The starting design was a 125-residue nanobody modelled against the TonB protein of Parvularcula.

Target sequence: MISTKKSARASIPAALAAVFLGSVGSSFAMAQEPALVKAVPPEYPRAAERRDLEGEVIVSIVVGDDGSVSSATVVSATPPGIFDTAATRAVQRWKFEPGKPATLTKKIQFKLTG

Starting nanobody: QVQLQESGGGLVQPGGSLRLSCAASGFTSSIYLMGWFRQAPGKEREFVAASIPSSGRTNYADSVKGRFTISTDNAKNTVYLQMNSLNSGDTAVYYCAALPESLVDQLIGNNGFYWGQGTQVTVSS

In silico complex, binder last:
């Protein structure tokens, strides 16, 4: 649970105000991101595996109205240039719940278990 | 009390330049990443550029590489976007985004980012 967040996240793209002045409720936007219905794990790059390299990639994902991934863009990669393509290739094959187009940000970790 | 204050948007002719600024305040942990997203009418918000303040590492969407430069002033928790060679495809509301280190492991959708209110950039002849 994110207990350190005292201030509201007030990112409301468009809302018709009802009777209530909902500044309190809107800061707690439980906006339902589309559910991930098909996950494809990234392939660990063999050169990275041989060198015992680990890392992470933060990917911006645009989900279309049909639930498909229309765009997967690297926001940050640590280290750069090693895991980028593996992450975006996997994400591009994900499928989300249709009818909830959105832009999501996900962190994909590359860890060696052994 | 987290606040992201954007400035610098406006109307500019094709080929022109603008510089956006975003000052962050009220964070209780260090900021892992600051960046810019944009949203054109009828489209979803898309990534533009990001910087990791601690390392100076940057990344850009392909559509802006070579034309846009992101930079930071870490003492002021401020990120800048220098936009050159603007064209009509750059017309959008530009949003500042900040990701505190405490939320990096909890990136589920956009609930890890704090967002500014947006600043309009319009490129028109």
């Amino acid at each position: 649970m994110i207990s350190t967040k005292k201030s509201a996240r007030a990112s409301i793209p468009a809302a018709l105000a009802a009777v209530f002045l909902g500044s309190v409720g809107s800061s707690f936007a439980m906006a339902q991101e589309p559910a991930l219905v098909k996950a494809v794990p990234p392939e660990y790059p063999r050169a990275a595996e041989r060198r015992d390299l680990e890392g992470e990639v933060i990917v911006s994902i645009v989900v279309g109205d049909d639930g498909s991934v229309s765009s997967a863009t690297v926001v940050s990669a640590t280290p750069p240039g090693i895991f980028d393509t593996a992450a975006t290739r996997a994400v591009q094959r994900w499928k989300f719940e249709p009818g909830k187009p959105a832009t999501l940000t996900k962190k994909i970790q590359f860890k060696l278990t052994g | 009390q987290v606040q992201l204050q954007e400035s610098g948007g406006g109307l500019v002719q094709p080929g022109g330049s603008l510089r956006l600024s975003c000052a962050a305040s009220g964070f209780t942990s260090s900021i892992y990443l600051m960046g810019w997203f944009r949203q054109a009418p009828g489209k979803e918000r898309e990534f533009v550029a990001a910087s990791i303040p601690s390392s100076g590492r940057t990344n850009y969407a392909d559509s802006v590489k070579g034309r846009f430069t992101i930079s930071t002033d870490n003492a002021k928790n401020t990120v800048y976007l220098q936009m050159n060679s603007l064209n009509s495809g750059d017309t959008a509301v530009y949003y500042c985004a900040a990701l505190p280190e405490s939320l990096v492991d909890q990136l589920i959708g956009n609930n890890g980012f704090y967002w500014g209110q947006g600043t309009q950039v319009t490129v028109s002849s």

Numbering runs sequentially along each chain, not by an antibody scheme, and residues belong to the binder unless marked as the target's. All structures and binding outcomes were computed, and none was checked by experiment.

The nanobody laid its CDR3 loop along a target strand. G109 made a backbone-to-backbone hydrogen bond with target T105, N110 bonded to the backbone of target T103, and D105 formed a salt bridge with target K107, while L107 and F113 packed alongside. Framework residues E44 and R45 extended this contact. Nearby, L33 of CDR1, F47 of the framework and N59 of CDR2 gathered around target V75.

## Design 1: R57V

R57 in CDR2 rested against target P80. Introducing R57V decreased the predicted affinity. Valine found no lasting partner, and L107 lost its packing against target K107. A short, branched hydrophobic side chain may have suited this site poorly.

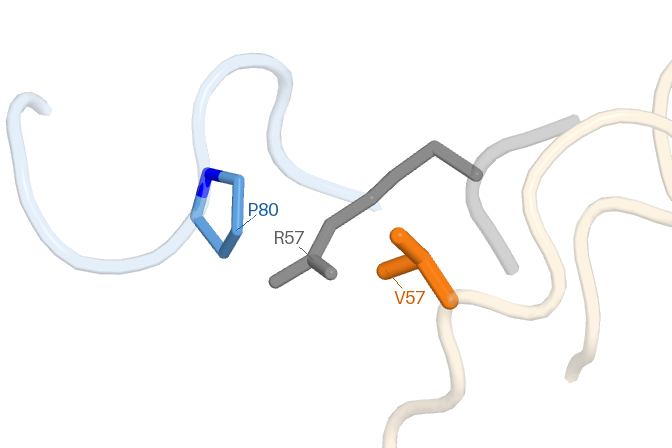
R57V near target P80, with the old side chain in gray, the new one in orange and the target in blue. In every panel, a dashed line is a polar contact in that particular model; the description keeps to bonds found in a majority of the models.

## Design 2: Y32H/L107K/G109K

Y32 only grazed the target, L107 lay against target I58 and T105 through K107, and G109 paired with target T105. In the prediction, this variant behaved as a severely compromised binder, with no reliable placement. Two new lysines near target K106 and K107 may have caused repulsion and crowding.

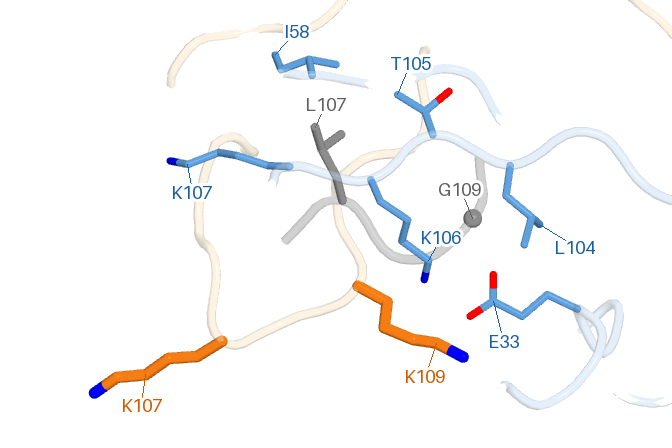
L107K and G109K overlaid on the earlier pose, near target I58, T105, K106 and K107.

## Design 3: L33I/Q106F/F113L

L33 touched target V75 and F113 touched target T105, while Q106 had no regular partner. Scoring the variant suggested much poorer binding. No dependable complex emerged. The replacements at 33 and 113 were still hydrophobic, so shape may have mattered, though Q106F could equally have been responsible.

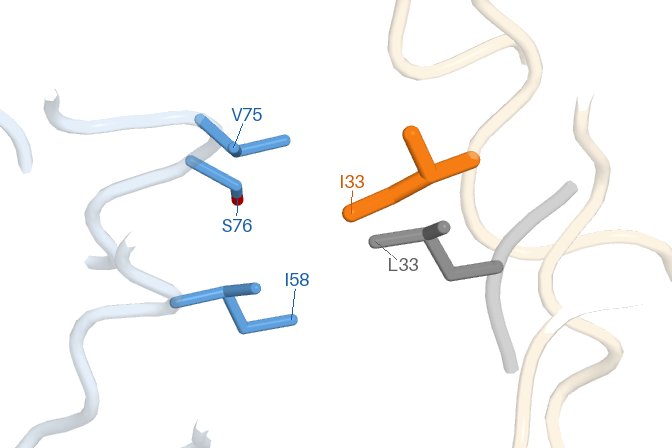
L33I beside target I58, V75 and S76.

## Design 4: L107N/F113P

L107 and F113 both leaned on target T105, with L107 also reaching target I58. Predicted binding under L107N/F113P was greatly impaired, and the docking became uncertain. Asparagine offers little nonpolar surface and proline restricts the backbone, so either might have unsettled CDR3.

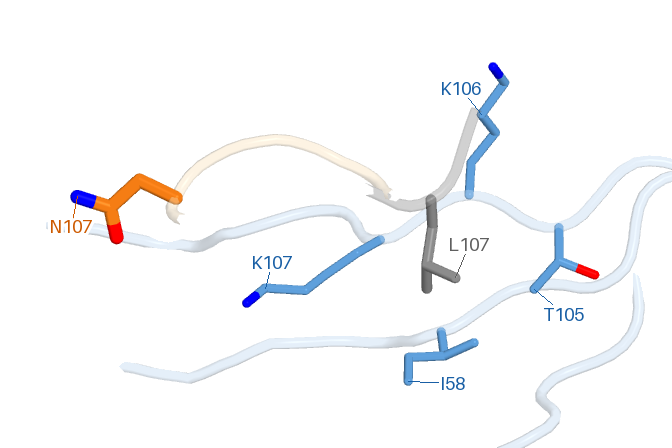
L107N overlaid on the earlier pose, near target I58, T105, K106 and K107.

## Design 5: Q106Y/I108L/N110D

Q106 made no stable contact, I108 brushed target E33, T105 and K106, and N110 bonded to the backbone of target T103. The variant's modelled affinity trailed far behind that of the best design so far. Its placement was unresolved. Aspartate lacks asparagine's side-chain hydrogen-bond donor, one possible cause among the three changes.

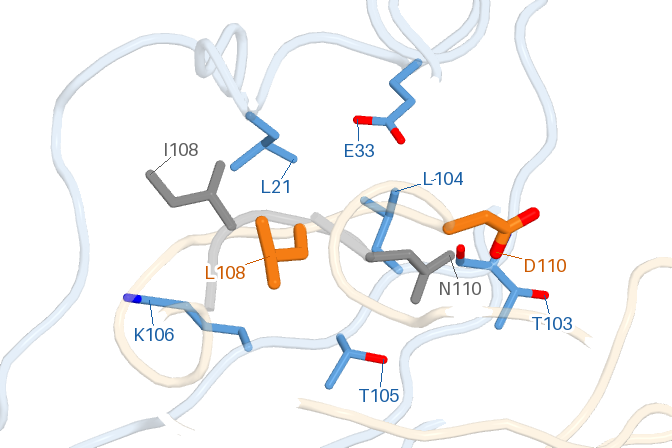
N110D and I108L near target E33, T103, T105 and K106.

## Design 6: R57Y/F113E

R57 had met target P80, and F113 had covered target T105. Introducing R57Y/F113E sharply decreased the expected affinity and left no trustworthy pose. Exchanging an aromatic ring for a charge plausibly spoiled the packing at 113, although the tyrosine's share was unknown.

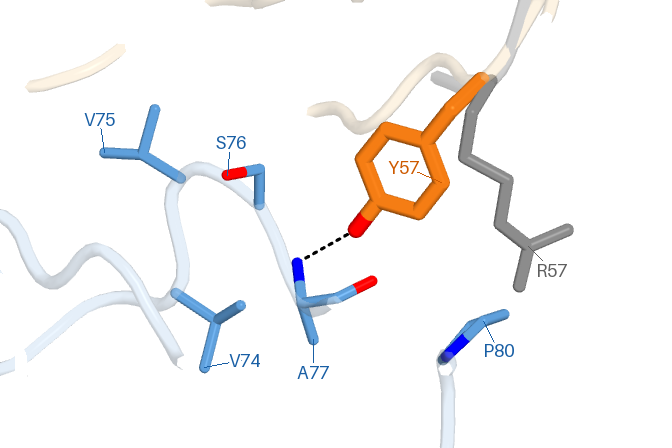
R57Y near target V75, S76, A77 and P80.

## Design 7: R57I

Here isoleucine replaced the arginine beside target P80. The variant was predicted to behave as a compromised binder. No reliable contacts could be read, but the parallel with valine suggested that β-branched hydrophobic residues fitted position 57 badly.

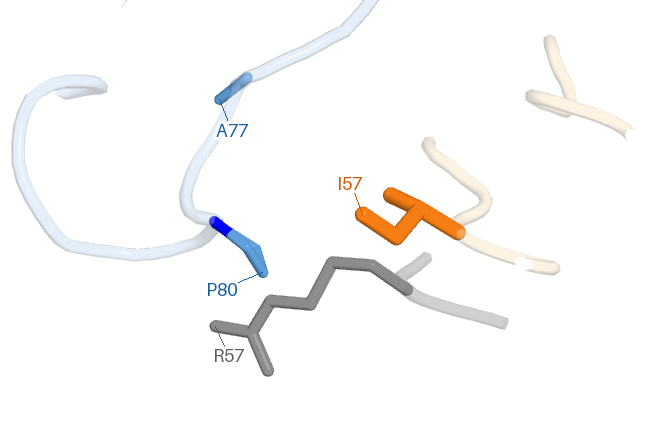
R57I beside target A77 and P80.

## Design 8: L103F/G109A

L103 had no persistent contact, whereas G109 bonded to the backbone of target T105. Scoring L103F/G109A suggested far poorer binding, without a settled arrangement of the chains. Where backbones approach closely, even alanine's methyl group may be too much, but L103F was not excluded as the cause.

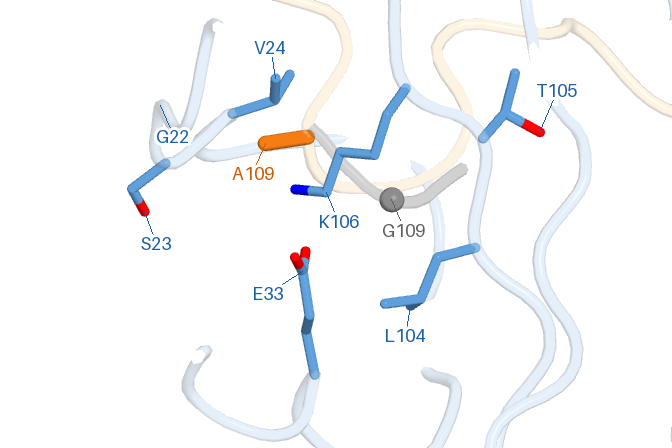
G109A near target E33, L104, T105 and K106.

## Design 9: Y32F/N59F/G109D

Y32 skimmed target E56, I58, S76 and T78, N59 rested on target V75, and G109 paired with target T105. Modelled binding under these substitutions was severely impaired. No convincing pose remained to explain why, though loss of the glycine was again a suspect.

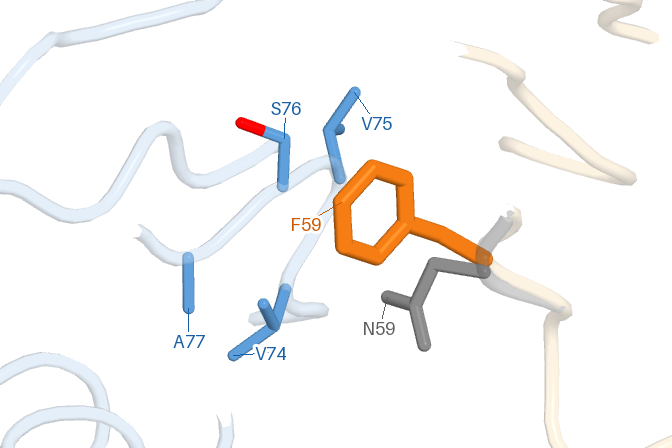
N59F overlaid on the earlier pose, near target V74, V75, S76 and A77.

## Design 10: I108L

I108 made only glancing contact with target E33, T105 and K106. The predicted affinity conferred by I108L exceeded that of the best design so far, and the substitution was carried forward. Leucine itself still scarcely met the target, but N110 gained a backbone hydrogen bond with target E33. Moving the side-chain branch away from the backbone may have relaxed the loop. The result also pointed to Q106Y or N110D as the trouble in design 5.

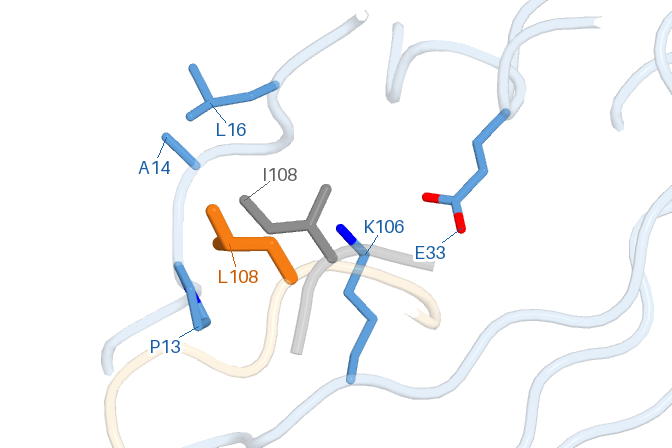
I108L near target L16, E33 and K106.

## Design 11: R57V/L107I/G109T

In the I108L background, R57 touched target P80, L107 touched target I58, and G109 still paired with target T105. Introducing the three substitutions greatly decreased the computed affinity, and the binder could not be placed reliably. R57V had already been unfavorable alone, and β-branching at 107 and 109 may also have disturbed the strand pairing.

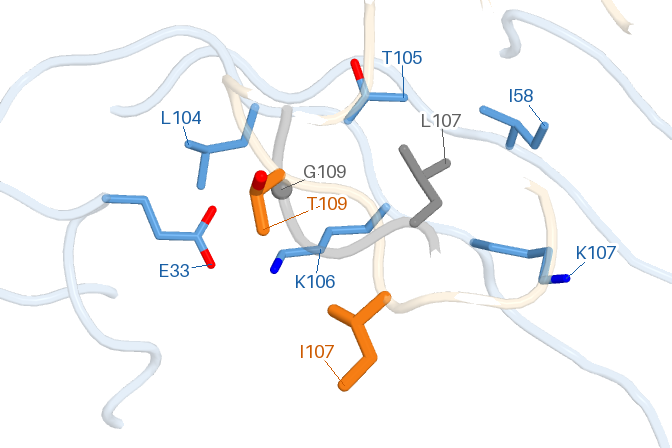
G109T and L107I near target I58, T105, K106 and K107.

## Design 12: P53T/N111D

P53 had no steady partner, and N111 lightly touched target E33. Variant P53T/N111D behaved as a compromised binder in the model. Neither new residue held a contact, and N110 lost its bond to target E33. Repulsion between D111 and that glutamate was a plausible, unproven cause.

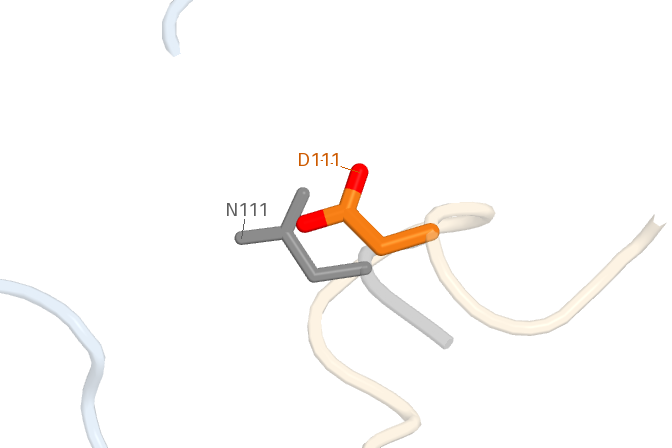
N111D, with no target residue close enough to be drawn.

## Design 13: L99K/L107D/G109R

L99 grazed target I58, L107 packed against it, and G109 bonded to target T105. Scoring this combination suggested much poorer binding and yielded no credible complex. Three new charges around a hydrophobic contact and a backbone pairing were probably costly to bury.

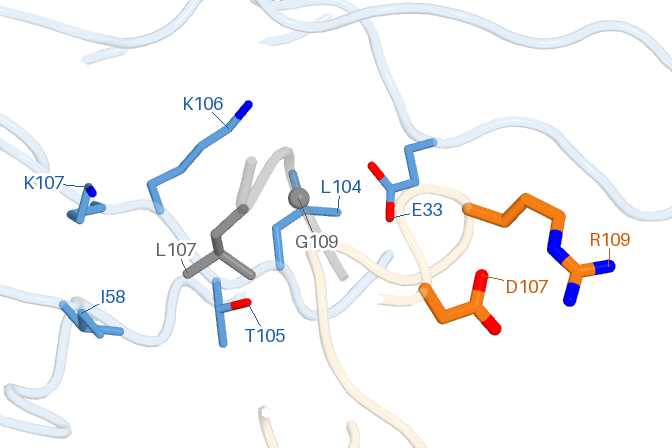
G109R and L107D overlaid on the earlier pose, near target E33, I58, T105 and K107.

## Design 14: I52K/R57S/L103R

I52 just reached target S76, R57 lay on target P80, and L103 had no lasting contact. Predicted binding under I52K/R57S/L103R was improved, and all three were kept alongside I108L.

K52 formed a hydrogen bond with target T78, while S57 and R103 held no regular contacts. In addition, Y32 bonded to target E56, L33 packed against target S76, and N59 against target V74. Lysine's long reach and polar tip may have suited this hydroxyl-bearing patch, although its effect was not isolated. The arginine contact with target P80 was evidently dispensable here.

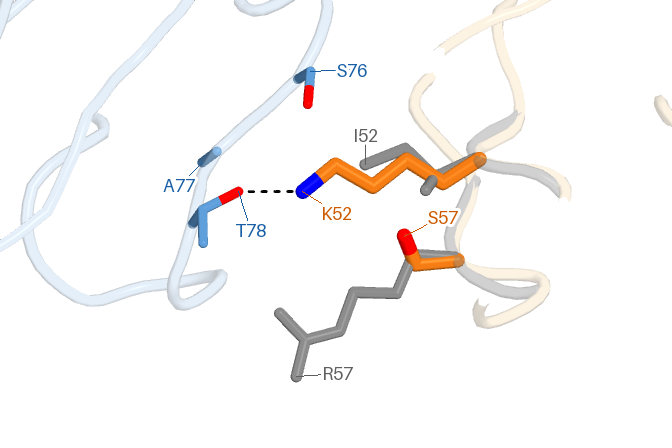
I52K and R57S near target S76, A77 and T78, with the previous binder overlaid on the new pose.

## Design 15: Y32S/L108I

Y32 now bonded to target E56 and T78, and L108 brushed target G22, E33 and T105. The affinity computed for Y32S/L108I fell far short of that of the best design so far. S32 made no stable contact, and the bond between N110 and target E33 disappeared. Serine was probably too short to replace the ring, and L108I reversed an earlier gain.

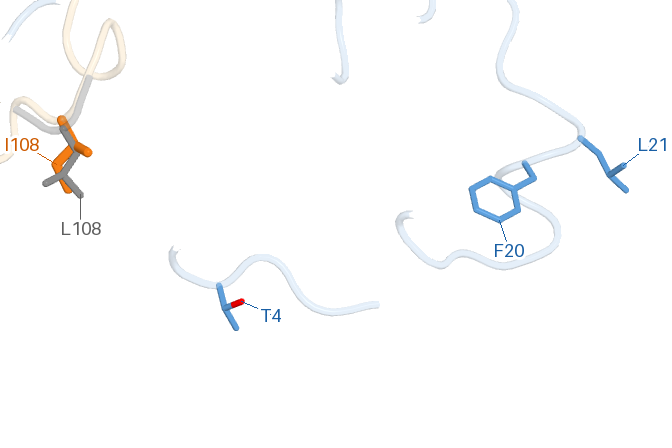
L108I near target T4, F20 and L21.

## Design 16: L33V/K52H/N111H

L33 sat against target V75 and S76, K52 bonded to target T78, and N111 skimmed target V24. Introducing these substitutions decreased the predicted affinity steeply, leaving the pose in doubt. The shorter side chains at 33 and 52 may have failed to reach their partners.

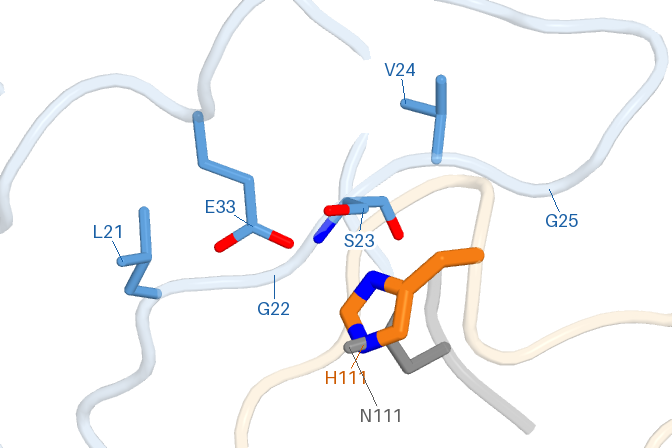
N111H overlaid on the earlier pose, near target S23, V24 and E33.

## Design 17: P53T/S55D

Neither P53 nor S55 in CDR2 touched the target consistently. Variant P53T/S55D was modelled as an improved binder, and both substitutions were retained. T53 still had no partner and D55 only grazed target P80, but S57 now packed against that proline and K52 gained a hydrogen bond to the backbone of target A77. L33 lost its packing with target S76. The benefit seemed to come indirectly, through a repositioned CDR2. P53T had also appeared in the unfavorable design 12 and could not be credited alone.

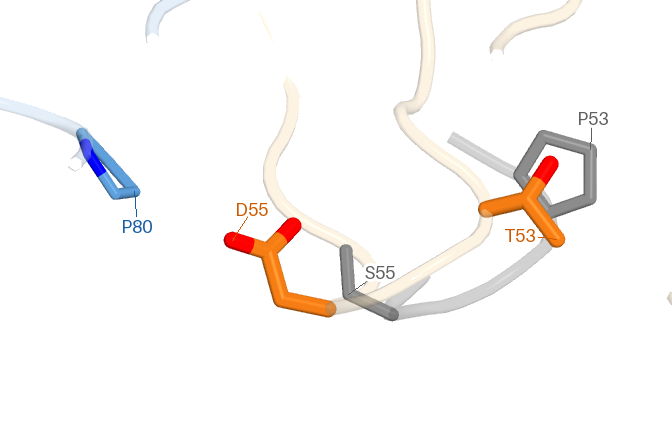
S55D and P53T near target P80.

## Design 18: L33E/G109N/N110Y

L33 rested on target V75, G109 paired with target T105, and N110 bonded to target T103 and T105. Scoring the variant suggested far poorer binding. E33 gained a hydrogen bond to target S76 and L108 packed against target K107, but N109 lost steady contact and Y110 merely brushed target S23. The new contacts apparently could not make up for the bonds lost along the strand.

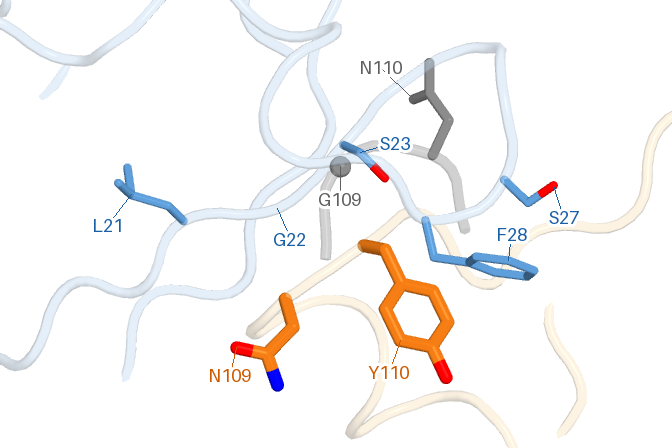
N110Y and G109N near target L21, G22 and S23, with the previous binder overlaid on the new pose.

## Design 19: Y32F

In the best design so far, Y32 bonded to target T78. Predicted binding under Y32F was roughly preserved, and the substitution was not adopted. F32 lightly touched target E56, I58, S76 and T78, while L33 lost its packing against target V75. The hydroxyl therefore seemed to add little, and comparison with design 15 hinted that the ring mattered more.

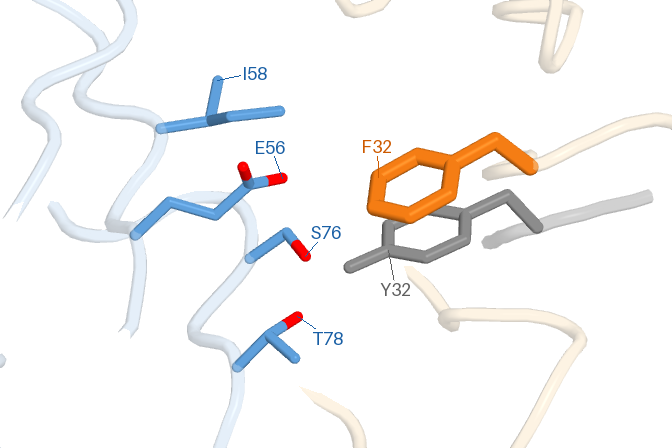
Y32F beside target E56, I58, S76 and T78.

## The final design

The best overall was design 17, which carried I52K/P53T/S55D/R57S/L103R/I108L. It had a confidently modelled interface and was predicted to bind far better than the starting nanobody.

Final sequence: QVQLQESGGGLVQPGGSLRLSCAASGFTSSIYLMGWFRQAPGKEREFVAASKTSDGSTNYADSVKGRFTISTDNAKNTVYLQMNSLNSGDTAVYYCAALPESRVDQLLGNNGFYWGQGTQVTVSS

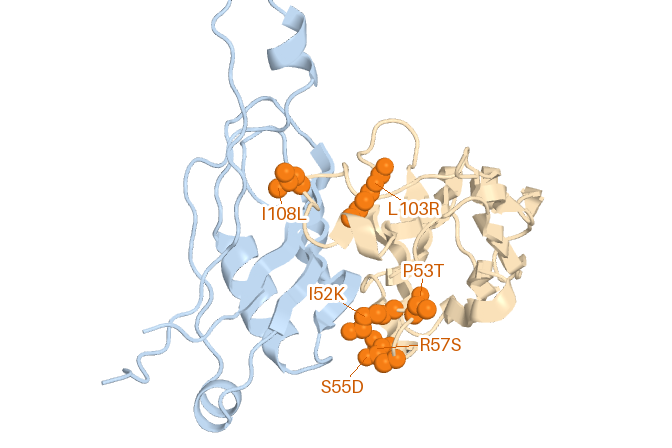
The final complex, with the target in pale blue, the binder in pale orange and the side chains changed from the start as orange spheres.

The predictions favored a binder that kept CDR3 against the target strand from T103 to K107. That meant glycine at 109 for backbone pairing, asparagine at 110 for hydrogen bonding, and aspartate at 105 opposite target K107. Hydrophobic L107 and F113 between them covered target I58 and T105, and leucine was preferred to isoleucine at 108. Framework residues E44 and R45 continued the interface along target P101 to T103.

On the neighboring surface, the favored arrangement placed L33, F47 and N59 around target V75, an aromatic ring at 32, and a long hydrogen-bond donor, lysine, at 52 to reach target A77 and T78. A small serine served at 57, in company with the other CDR2 changes.

The predictions argued against valine or isoleucine at 57. Less certainly, because these changes came only in combinations, they also argued against replacing G109 or N110, putting charged or polar residues at 107 or 113, and setting an acidic residue at 111 near target E33.